# Designing a nanobody against a phosphopantetheine-binding protein

The target is a phosphopantetheine-binding protein, or one domain of it, from Actinomycetes.

Target sequence: MSAVMDRDEVFDVVTEVIAEILPAVAADQVTGRRTLAELGADSVDRVEIVVGILDRLGLAAPLAPFAAVPDLDALADLLTRLLREGGAS

Starting nanobody, numbered sequentially along the chain: QVQLVESGGGLVQAGGSLRLSCAASGSLSSYYLWGWYRQAPGKQRELVAAILSDGETHYADSVKGRFTLSRDNAKNTVYLQMNSLKPEDTAVYYCNVFDTRRYWGQGTQVTVSS

Computed backbone of the complex, before any changes:
């Protein structure tokens, strides 16, 4: 049995990294329907958050697909898929 | 693979200027984050400035208005122009790019004396 992180665990990592880069954001503000821009992230903040999550999860992945995600649910879904595939090119 | 070579550090008096260079060897994709971090003795490494592949830039509040990040695509190089330097800017400055994975330069020392 492989201990693959489930989506809720992935979302916890997303929440942790957001709090590190945007310290004014409370954890209960980080919900799946929100966007990073709505939480106060500028364009570079958003990329720094994605990079931080990839580092935390041990993933190597191109950044471009993350620019197209419409909300934090989609972000978590993409990350979960990458974890199960062992990293997408 | 991407290798980063930094240059341009040194000793300068307060109020002075330095320009750091970071040349990348190897190919970068069409979407990356390239920038500079710094670490002063006994402090955590902090982001100084970064540029996205599309040209968007970001600066730490402590350097806004004094530092300018630019990119020369023909030379595959980013530059950090540091003006109005303060002793608080003293640190090792690290070039960094994230492109599928993270790459770091070796670091270059910047020392600002009063």
């Amino acid at each position: 049995m492989s201990a693959v992180m489930d989506r809720d665990e992935v979302f916890d990592v997303v929440t942790e990294v957001i709090a590190e880069i945007l310290p004014a954001v409370a954890a209960d503000q980080v919900t799946g329907r929100r966007t990073l821009a709505e939480l106060g992230a500028d364009s570079v903040d958003r990329v720094e958050i994605v990079v931080g999550i990839l580092d935390r999860l041990g993933l190597a992945a191109p950044l471009a697909p993350f620019a197209a995600v419409p909300d934090l649910d989609a972000l978590a879904d993409l990350l979960t898929r990458l974890l199960r595939e062992g990293g997408a090119s | 693979q991407v290798q980063l070579v930094e240059s341009g550090g040194g000793l300068v008096q307060a109020g002075g200027s330095l320009r750091l260079s970071c040349a990348a060897s190897g190919s970068l994709s069409s979407y990356y984050l390239w920038g500079w971090y710094r670490q002063a003795p006994g402090k955590q490494r902090e982001l100084v400035a970064a540029i996205l592949s599309d040209g968007e830039t970001h600066y730490a509040d402590s350097v806004k208005g004094r530092f300018t990040l630019s990119r020369d695509n023909a030379k595959n190089t980013v530059y950090l122009q540091m003006n109005s330097l303060k002793p608080e800017d003293t640190a090792v400055y690290y070039c960094n790019v994230f492109d599928t994975r993270r790459y770091w330069g070796q670091g270059t020392q910047v020392t600002v004396s009063s």

All structures and effects described here come from computation, not from experiment.

## Design 1

Q: The binder's Leu52 (CDR2) rests against the target's Ser43, Val44 and Val47. Its Thr100 (CDR3) touches the target's Ala60 and makes a backbone-to-backbone hydrogen bond with Ala61. Would Leu52→Phe + Thr100→Ile likely compromise the binder's hold?

A: Yes, the predicted hold is far weaker, and the starting nanobody remains the template for the next mutations. No reliable binding position emerges. Either larger side chain might crowd the interface.

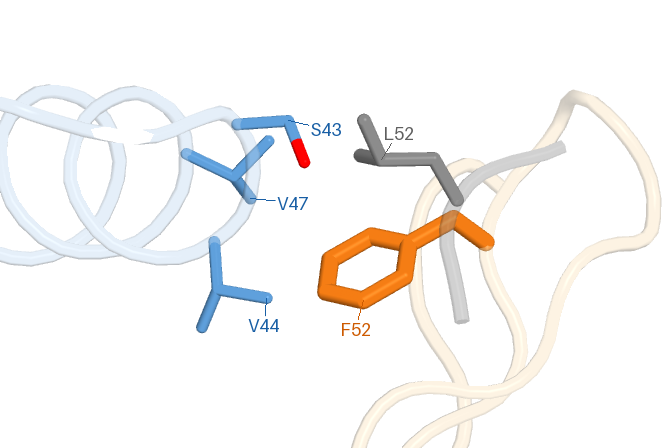
Leu52→Phe beside the target's Ser43, Val44 and Val47, with the old side chain gray, the new one orange and target residues blue. These views use one predicted model apiece and draw its polar contacts as dashes; only those that persist from model to model count as bonds in the text.

## Design 2

Q: The binder's Ala50 (CDR2) grazes the target's Val44, while Thr100 lies along the target's loop at Ala60 and Ala61. Does Ala50→Ile + Thr100→Val make a better binder?

A: No, it is predicted to be worse, and its placement is uncertain. Isoleucine adds bulk and valine removes threonine's hydroxyl, but either could be responsible.

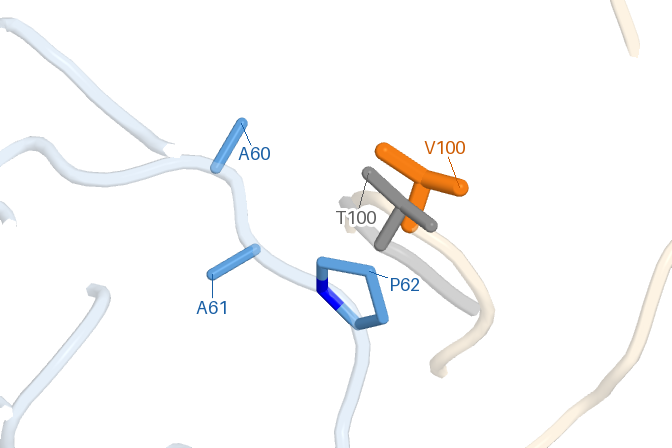
Thr100→Val, overlaid on the template's pose, near the target's Ala60, Ala61 and Pro62.

## Design 3

Q: The binder's Glu56 (CDR2) brushes the target's Ser43 and Val44, and Phe98 (CDR3) sits against the target's Val51, Leu54 and Leu63. Can you tell whether Glu56→Asp + Phe98→Tyr damages the interface?

A: Predicted binding benefits, and this becomes the template. Asp56 hydrogen-bonds to the target's Ser43. Tyr98 keeps the hydrophobic contacts and adds a hydrogen bond to the backbone of the target's Ala61. The shorter acid and the added hydroxyl both seem well placed, though their contributions cannot be separated.

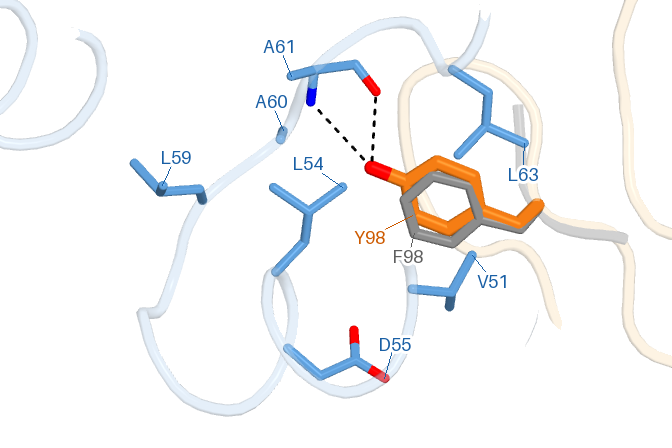
Phe98→Tyr among the target's Val51, Leu54, Ala61 and Leu63.

## Design 4

Q: The binder's Ser53 (CDR2) has no lasting target contact, while Tyr98 meets the target's hydrophobic patch and Ala61 backbone. Would Ser53→Asn + Tyr98→Phe likely loosen the hold?

A: Yes, the modelled hold is far weaker. Asn53 also stays clear of the target, and Phe98 keeps the patch but loses the hydrogen bond. The binder's Tyr31 leaves the target's Ala64 and Ala67, while its Tyr37 settles against the target's Glu48. The missing hydroxyl may let the binder shift, although Asn53 could also contribute.

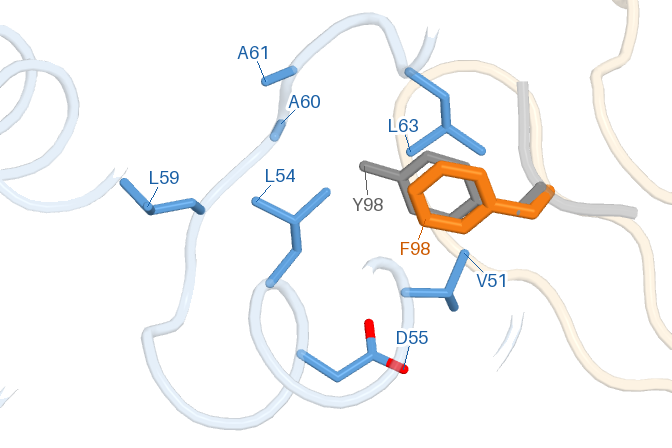
Tyr98→Phe with the target's Val51, Leu54, Ala61 and Leu63.

## Design 5

Q: The binder's Leu33 (CDR1) contacts the target's Val47 and Glu48. Its His58 (CDR2) touches the target's Val44 and hydrogen-bonds to Asp42. Does Leu33→Thr + His58→Tyr improve the binder?

A: No, the prediction is far worse. Thr33 reaches only the target's Val47, and Tyr58 retains Val44 without the bond to Asp42. Reduced hydrophobic coverage at 33 or extra bulk at 58 may be the cause.

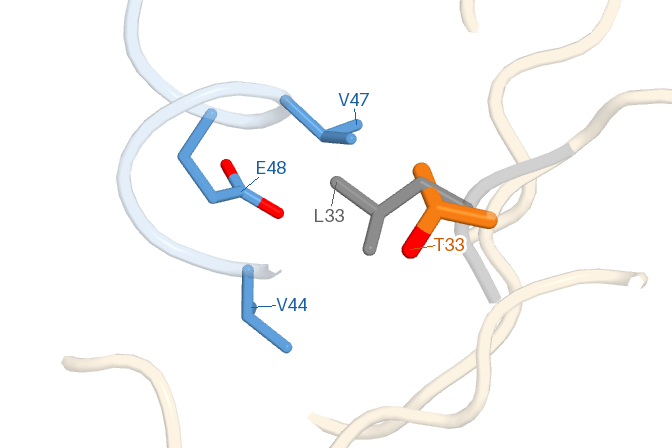
Leu33→Thr facing the target's Val44, Val47 and Glu48.

## Design 6

Q: The binder's Tyr98 and Thr100 both hydrogen-bond to the backbone of the target's Ala61, and Thr100 also touches Pro62. Can you say whether Tyr98→Trp + Thr100→Arg harms the interface?

A: Yes, computed binding suffers greatly. Trp98 touches the target's Val51, Leu54 and Asp55 but misses Leu63, while Arg100 contacts only Ala60. Both bonds to Ala61 disappear, suggesting that the larger residues pull CDR3 out of alignment with the target's loop.

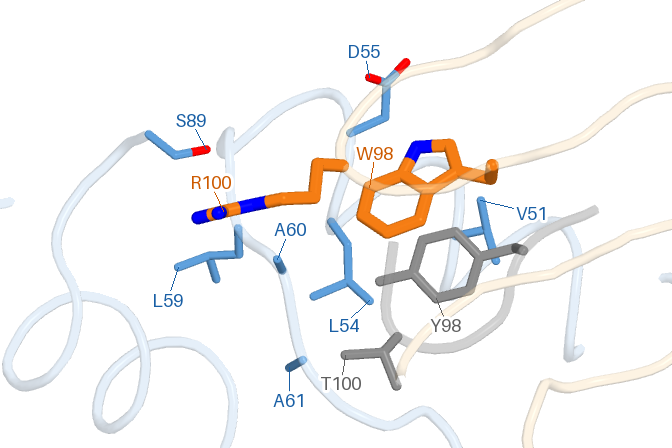
Tyr98→Trp + Thr100→Arg near the target's Val51, Leu54, Asp55, Ala60 and Ala61.

## Design 7

Q: The binder's Asp56 hydrogen-bonds to the target's Ser43, and Arg101 (CDR3) skims the target's Ala60. Would Asp56→Glu + Arg101→Val likely compromise the hold?

A: Yes, the hold is predicted to weaken. Val101 remains at the fringe, and Glu56 merely brushes the target's Ser43 and Val44. Glutamate's extra carbon probably misplaces the carboxylate for hydrogen bonding, though losing the arginine may matter too.

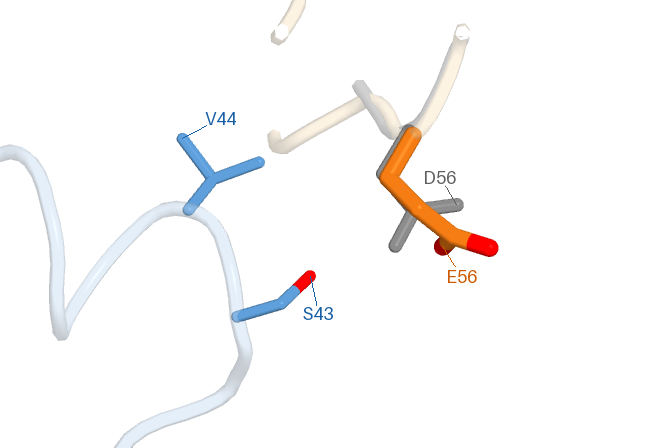
Asp56→Glu beside the target's Ser43 and Val44.

## Design 8

Q: The binder's Leu28 (CDR1) makes no consistent target contact, whereas Tyr98 joins the target's hydrophobic patch and Ala61 backbone. Does Leu28→Ile + Tyr98→Phe give a better binder?

A: No, a worse one in the model. Ile28 stays out of contact, and Phe98 again keeps the patch without the hydrogen bond. Two declines with different accompanying mutations point toward the tyrosine hydroxyl, although neither isolates it.

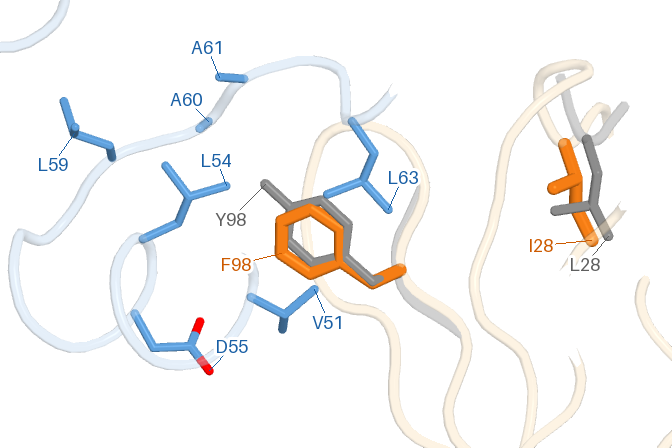
Tyr98→Phe + Leu28→Ile, with the target's Val51, Leu54, Ala61 and Leu63 drawn.

## Design 9

Q: The binder's Leu52 covers the target's Ser43, Val44 and Val47, and Tyr98 covers its Val51, Leu54 and Leu63. Can you tell whether Leu52→Val + Tyr98→Asp damages the interface?

A: Yes, predicted binding falls sharply, and the model finds no dependable arrangement. Valine shortens one hydrophobic side chain, while aspartate offers a charge to a nonpolar patch, where shedding water would probably be costly.

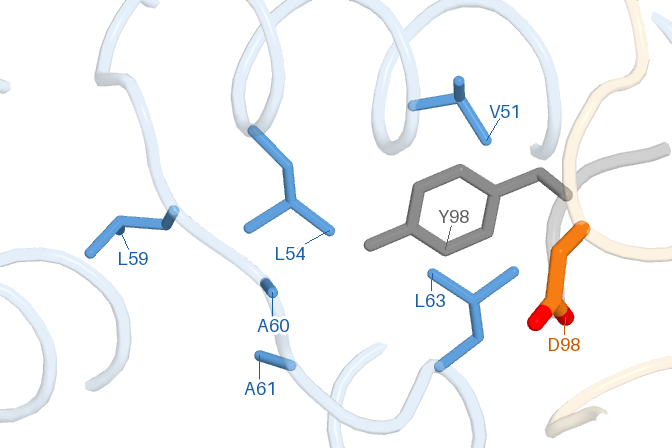
Tyr98→Asp near the target's Val51, Leu54, Ala61 and Leu63.

## Design 10

Q: The binder's Leu33 lies against the target's helix at Val47 and Glu48. Would Leu33→Gln likely weaken the hold?

A: Yes, the computed hold weakens. Yet Gln33 touches the target's Val44 and Val47 and gains a hydrogen bond to Glu48. That bond probably fails to repay the cost of burying a polar amide among valines. Together with the threonine design, this suggests that position 33 prefers a hydrophobic residue.

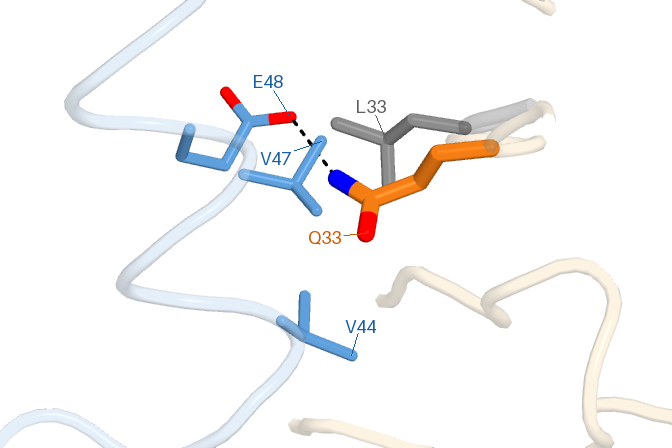
Leu33→Gln against the target's Val44, Val47 and Glu48.

## Design 11

Q: The binder's Tyr31 (CDR1) spans the target's Val47, Leu63, Ala64 and Ala67, while Tyr98 also reaches Leu63, along with Val51, Leu54 and Ala61. Does Tyr31→Lys + Tyr98→Ser make a better binder?

A: No, it is predicted to be far worse. Lys31 keeps only the target's Leu63 and Ala64, and Ser98 only Val51. The binder's Arg102 now touches Val51 but loses its salt bridge to the target's Asp55. Replacing both rings with polar side chains likely leaves this hydrophobic surface poorly covered.

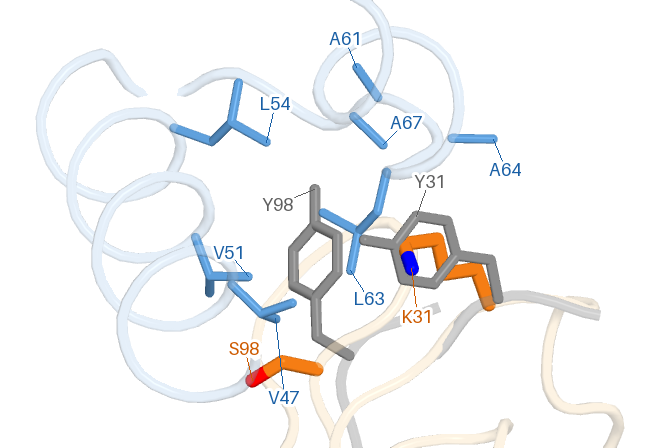
Tyr98→Ser + Tyr31→Lys near the target's Val47, Val51, Leu54, Leu63, Ala64 and Ala67.

## Design 12

Q: The binder's His58 hydrogen-bonds to the target's Asp42 and leans on Val44. Can you say whether His58→Gly harms the interface?

A: It does not: predicted binding improves, and this becomes the template. Gly58 loses the hydrogen bond and only grazes the target's Val44, so the contacts do not explain the gain. Removing the side chain may relieve crowding or let CDR2 settle more comfortably.

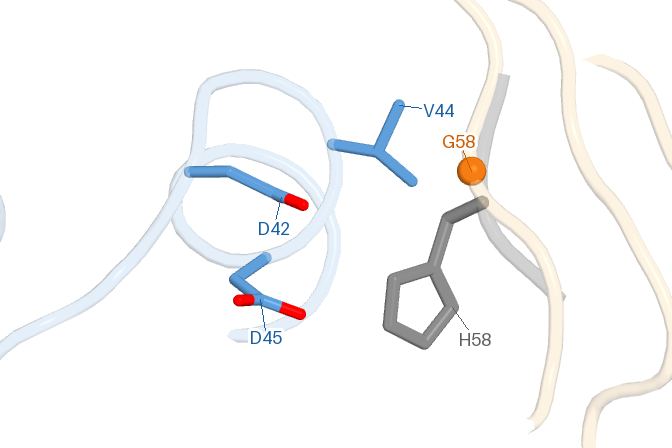
His58→Gly beside the target's Asp42, Val44 and Asp45.

## Design 13

Q: The binder's Gly58 makes only glancing contact with the target's Val44. Would Gly58→Trp likely compromise the hold?

A: Yes, the modelled hold loosens, even though Trp58 contacts the target's Val44 and Glu48 and hydrogen-bonds to Asp45. Added contacts evidently need not help. Glycine outperforms both histidine and tryptophan, which suggests that a ring here hinders the overall fit.

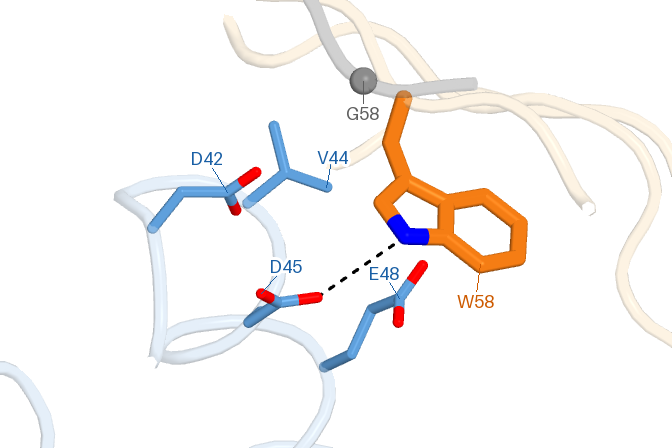
Gly58→Trp among the target's Asp42, Val44, Asp45 and Glu48.

## Design 14

Q: The binder's Tyr31 touches the target's Val47, Leu63, Ala64 and Ala67, and Leu52 touches its Ser43, Val44 and Val47. Does Tyr31→Met + Leu52→Ile improve the binder?

A: Yes, the prediction improves, and this is the new template. Met31 keeps all those partners except Val47, Ile52 keeps leucine's, and the binder's Leu33 now also reaches the target's Val51. Flexible methionine and differently branched isoleucine may allow a closer hydrophobic fit, but neither earns the credit alone.

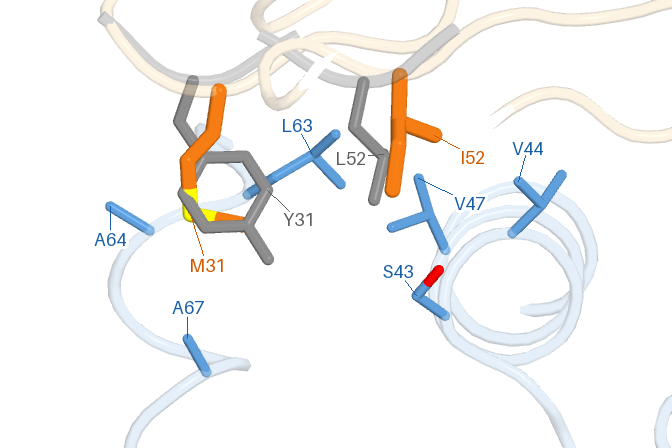
Tyr31→Met + Leu52→Ile with the target's Ser43, Val44, Val47, Leu63, Ala64 and Ala67.

## Design 15

Q: The binder's Tyr98 occupies the target's Val51, Leu54 and Leu63 patch, and Arg102 (CDR3) forms a salt bridge with the target's Asp55. Can you tell whether Tyr98→Ile + Arg102→Glu damages the interface?

A: Yes, computed binding suffers severely, with no trustworthy placement. Isoleucine lacks tyrosine's reach and hydroxyl, and glutamate would likely repel the target's Asp55.

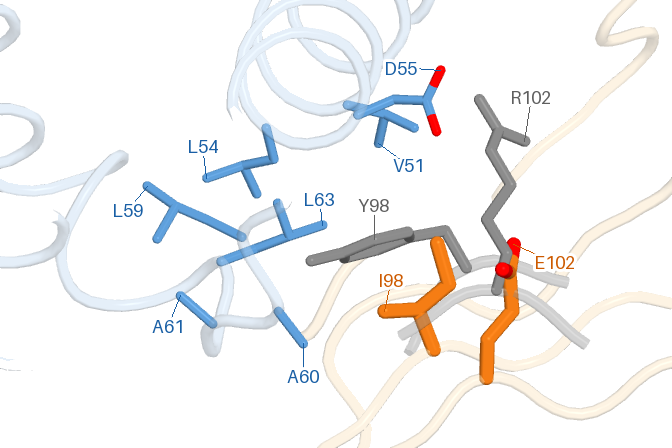
Tyr98→Ile + Arg102→Glu near the target's Val51, Leu54, Asp55, Ala61 and Leu63.

## Design 16

Q: The binder's Thr57 (CDR2) lightly touches the target's Val44. Would Thr57→Phe likely loosen the hold?

A: Yes, the hold is predicted to weaken. Phe57 makes the same faint contact, while the binder's Leu33 loses the target's Glu48 and Val51. The ring may disturb the binder's seating indirectly.

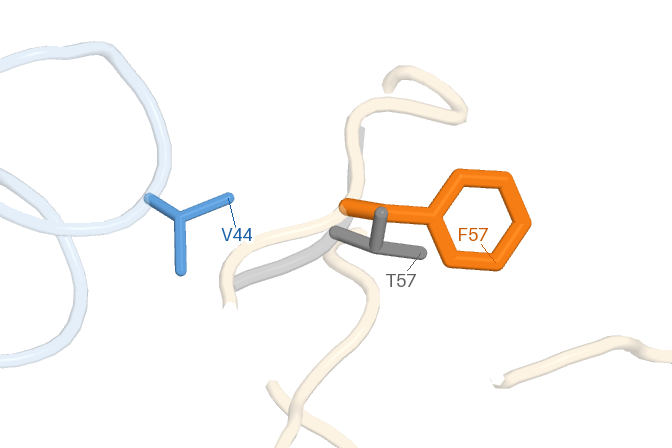
Thr57→Phe near the target's Val44.

## Design 17

Q: The binder's Tyr32 (CDR1) skirts the target's Val47 and Leu63, while Tyr98 meets its hydrophobic patch and Ala61 backbone. Does Tyr32→Phe + Tyr98→Glu make a better binder?

A: No, the prediction is far worse, and the binding position is unresolved. As with aspartate, an acid probably suits this nonpolar patch poorly, especially near the target's Asp55. The effect of Phe32 cannot be separated out.

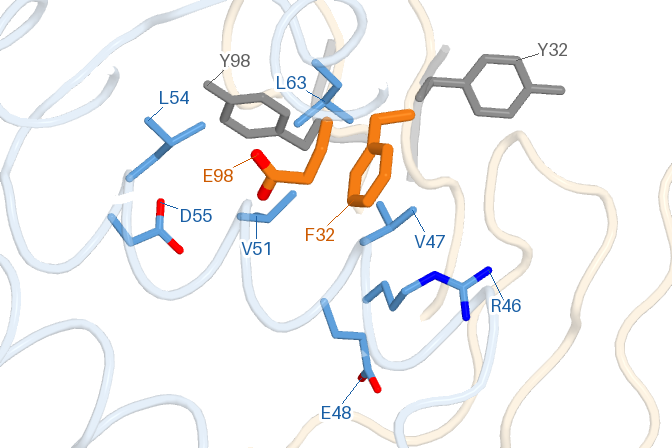
Tyr98→Glu + Tyr32→Phe, overlaid on the template's pose, near the target's Val47, Val51, Leu54, Asp55 and Leu63.

## What the target wants

The best overall is design 14, carrying Tyr31→Met + Leu52→Ile + Glu56→Asp + His58→Gly + Phe98→Tyr. It is predicted to bind far better than the starting nanobody, with a confidently modelled interface.

Final sequence: QVQLVESGGGLVQAGGSLRLSCAASGSLSSMYLWGWYRQAPGKQRELVAAIISDGDTGYADSVKGRFTLSRDNAKNTVYLQMNSLKPEDTAVYYCNVYDTRRYWGQGTQVTVSS

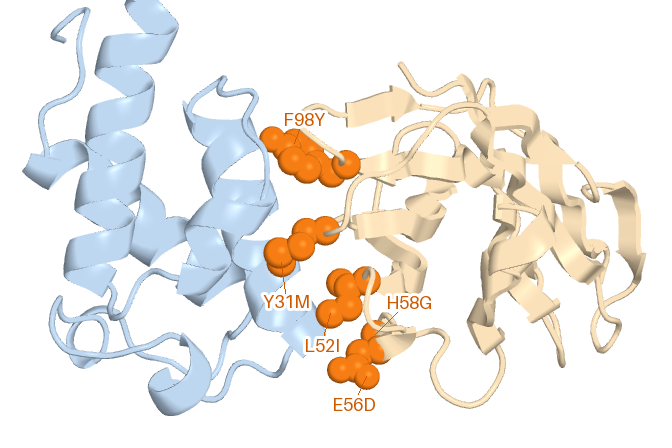
The whole final complex, with the target pale blue, the binder pale orange and side chains that differ from the start as orange spheres.

The predictions favor hydrophobic side chains over the target's helices. The binder's Met31 covers the target's Leu63, Ala64 and Ala67, its Leu33 covers Val47, Glu48 and Val51, and its Ile52 covers Ser43, Val44 and Val47. The binder's framework Leu47 also rests against the target's Glu48.

At binder position 98 they favor tyrosine, which both covers the target's Val51, Leu54 and Leu63 and bonds to the Ala61 backbone. Every design that replaces it fares worse, though always alongside another mutation. The other polar links worth keeping run from the binder's Thr100 backbone to the target's Ala61, from Asp56 to the target's Ser43, and from Arg102 to the target's Asp55. Binder position 58 does best with glycine.

The predictions discourage polar residues at binder position 33, rings at 57 and 58, and, on the evidence of paired mutations, small or acidic residues at 98 and an acid at 102. An extra hydrogen bond seems useful here only when the hydrophobic fit is preserved.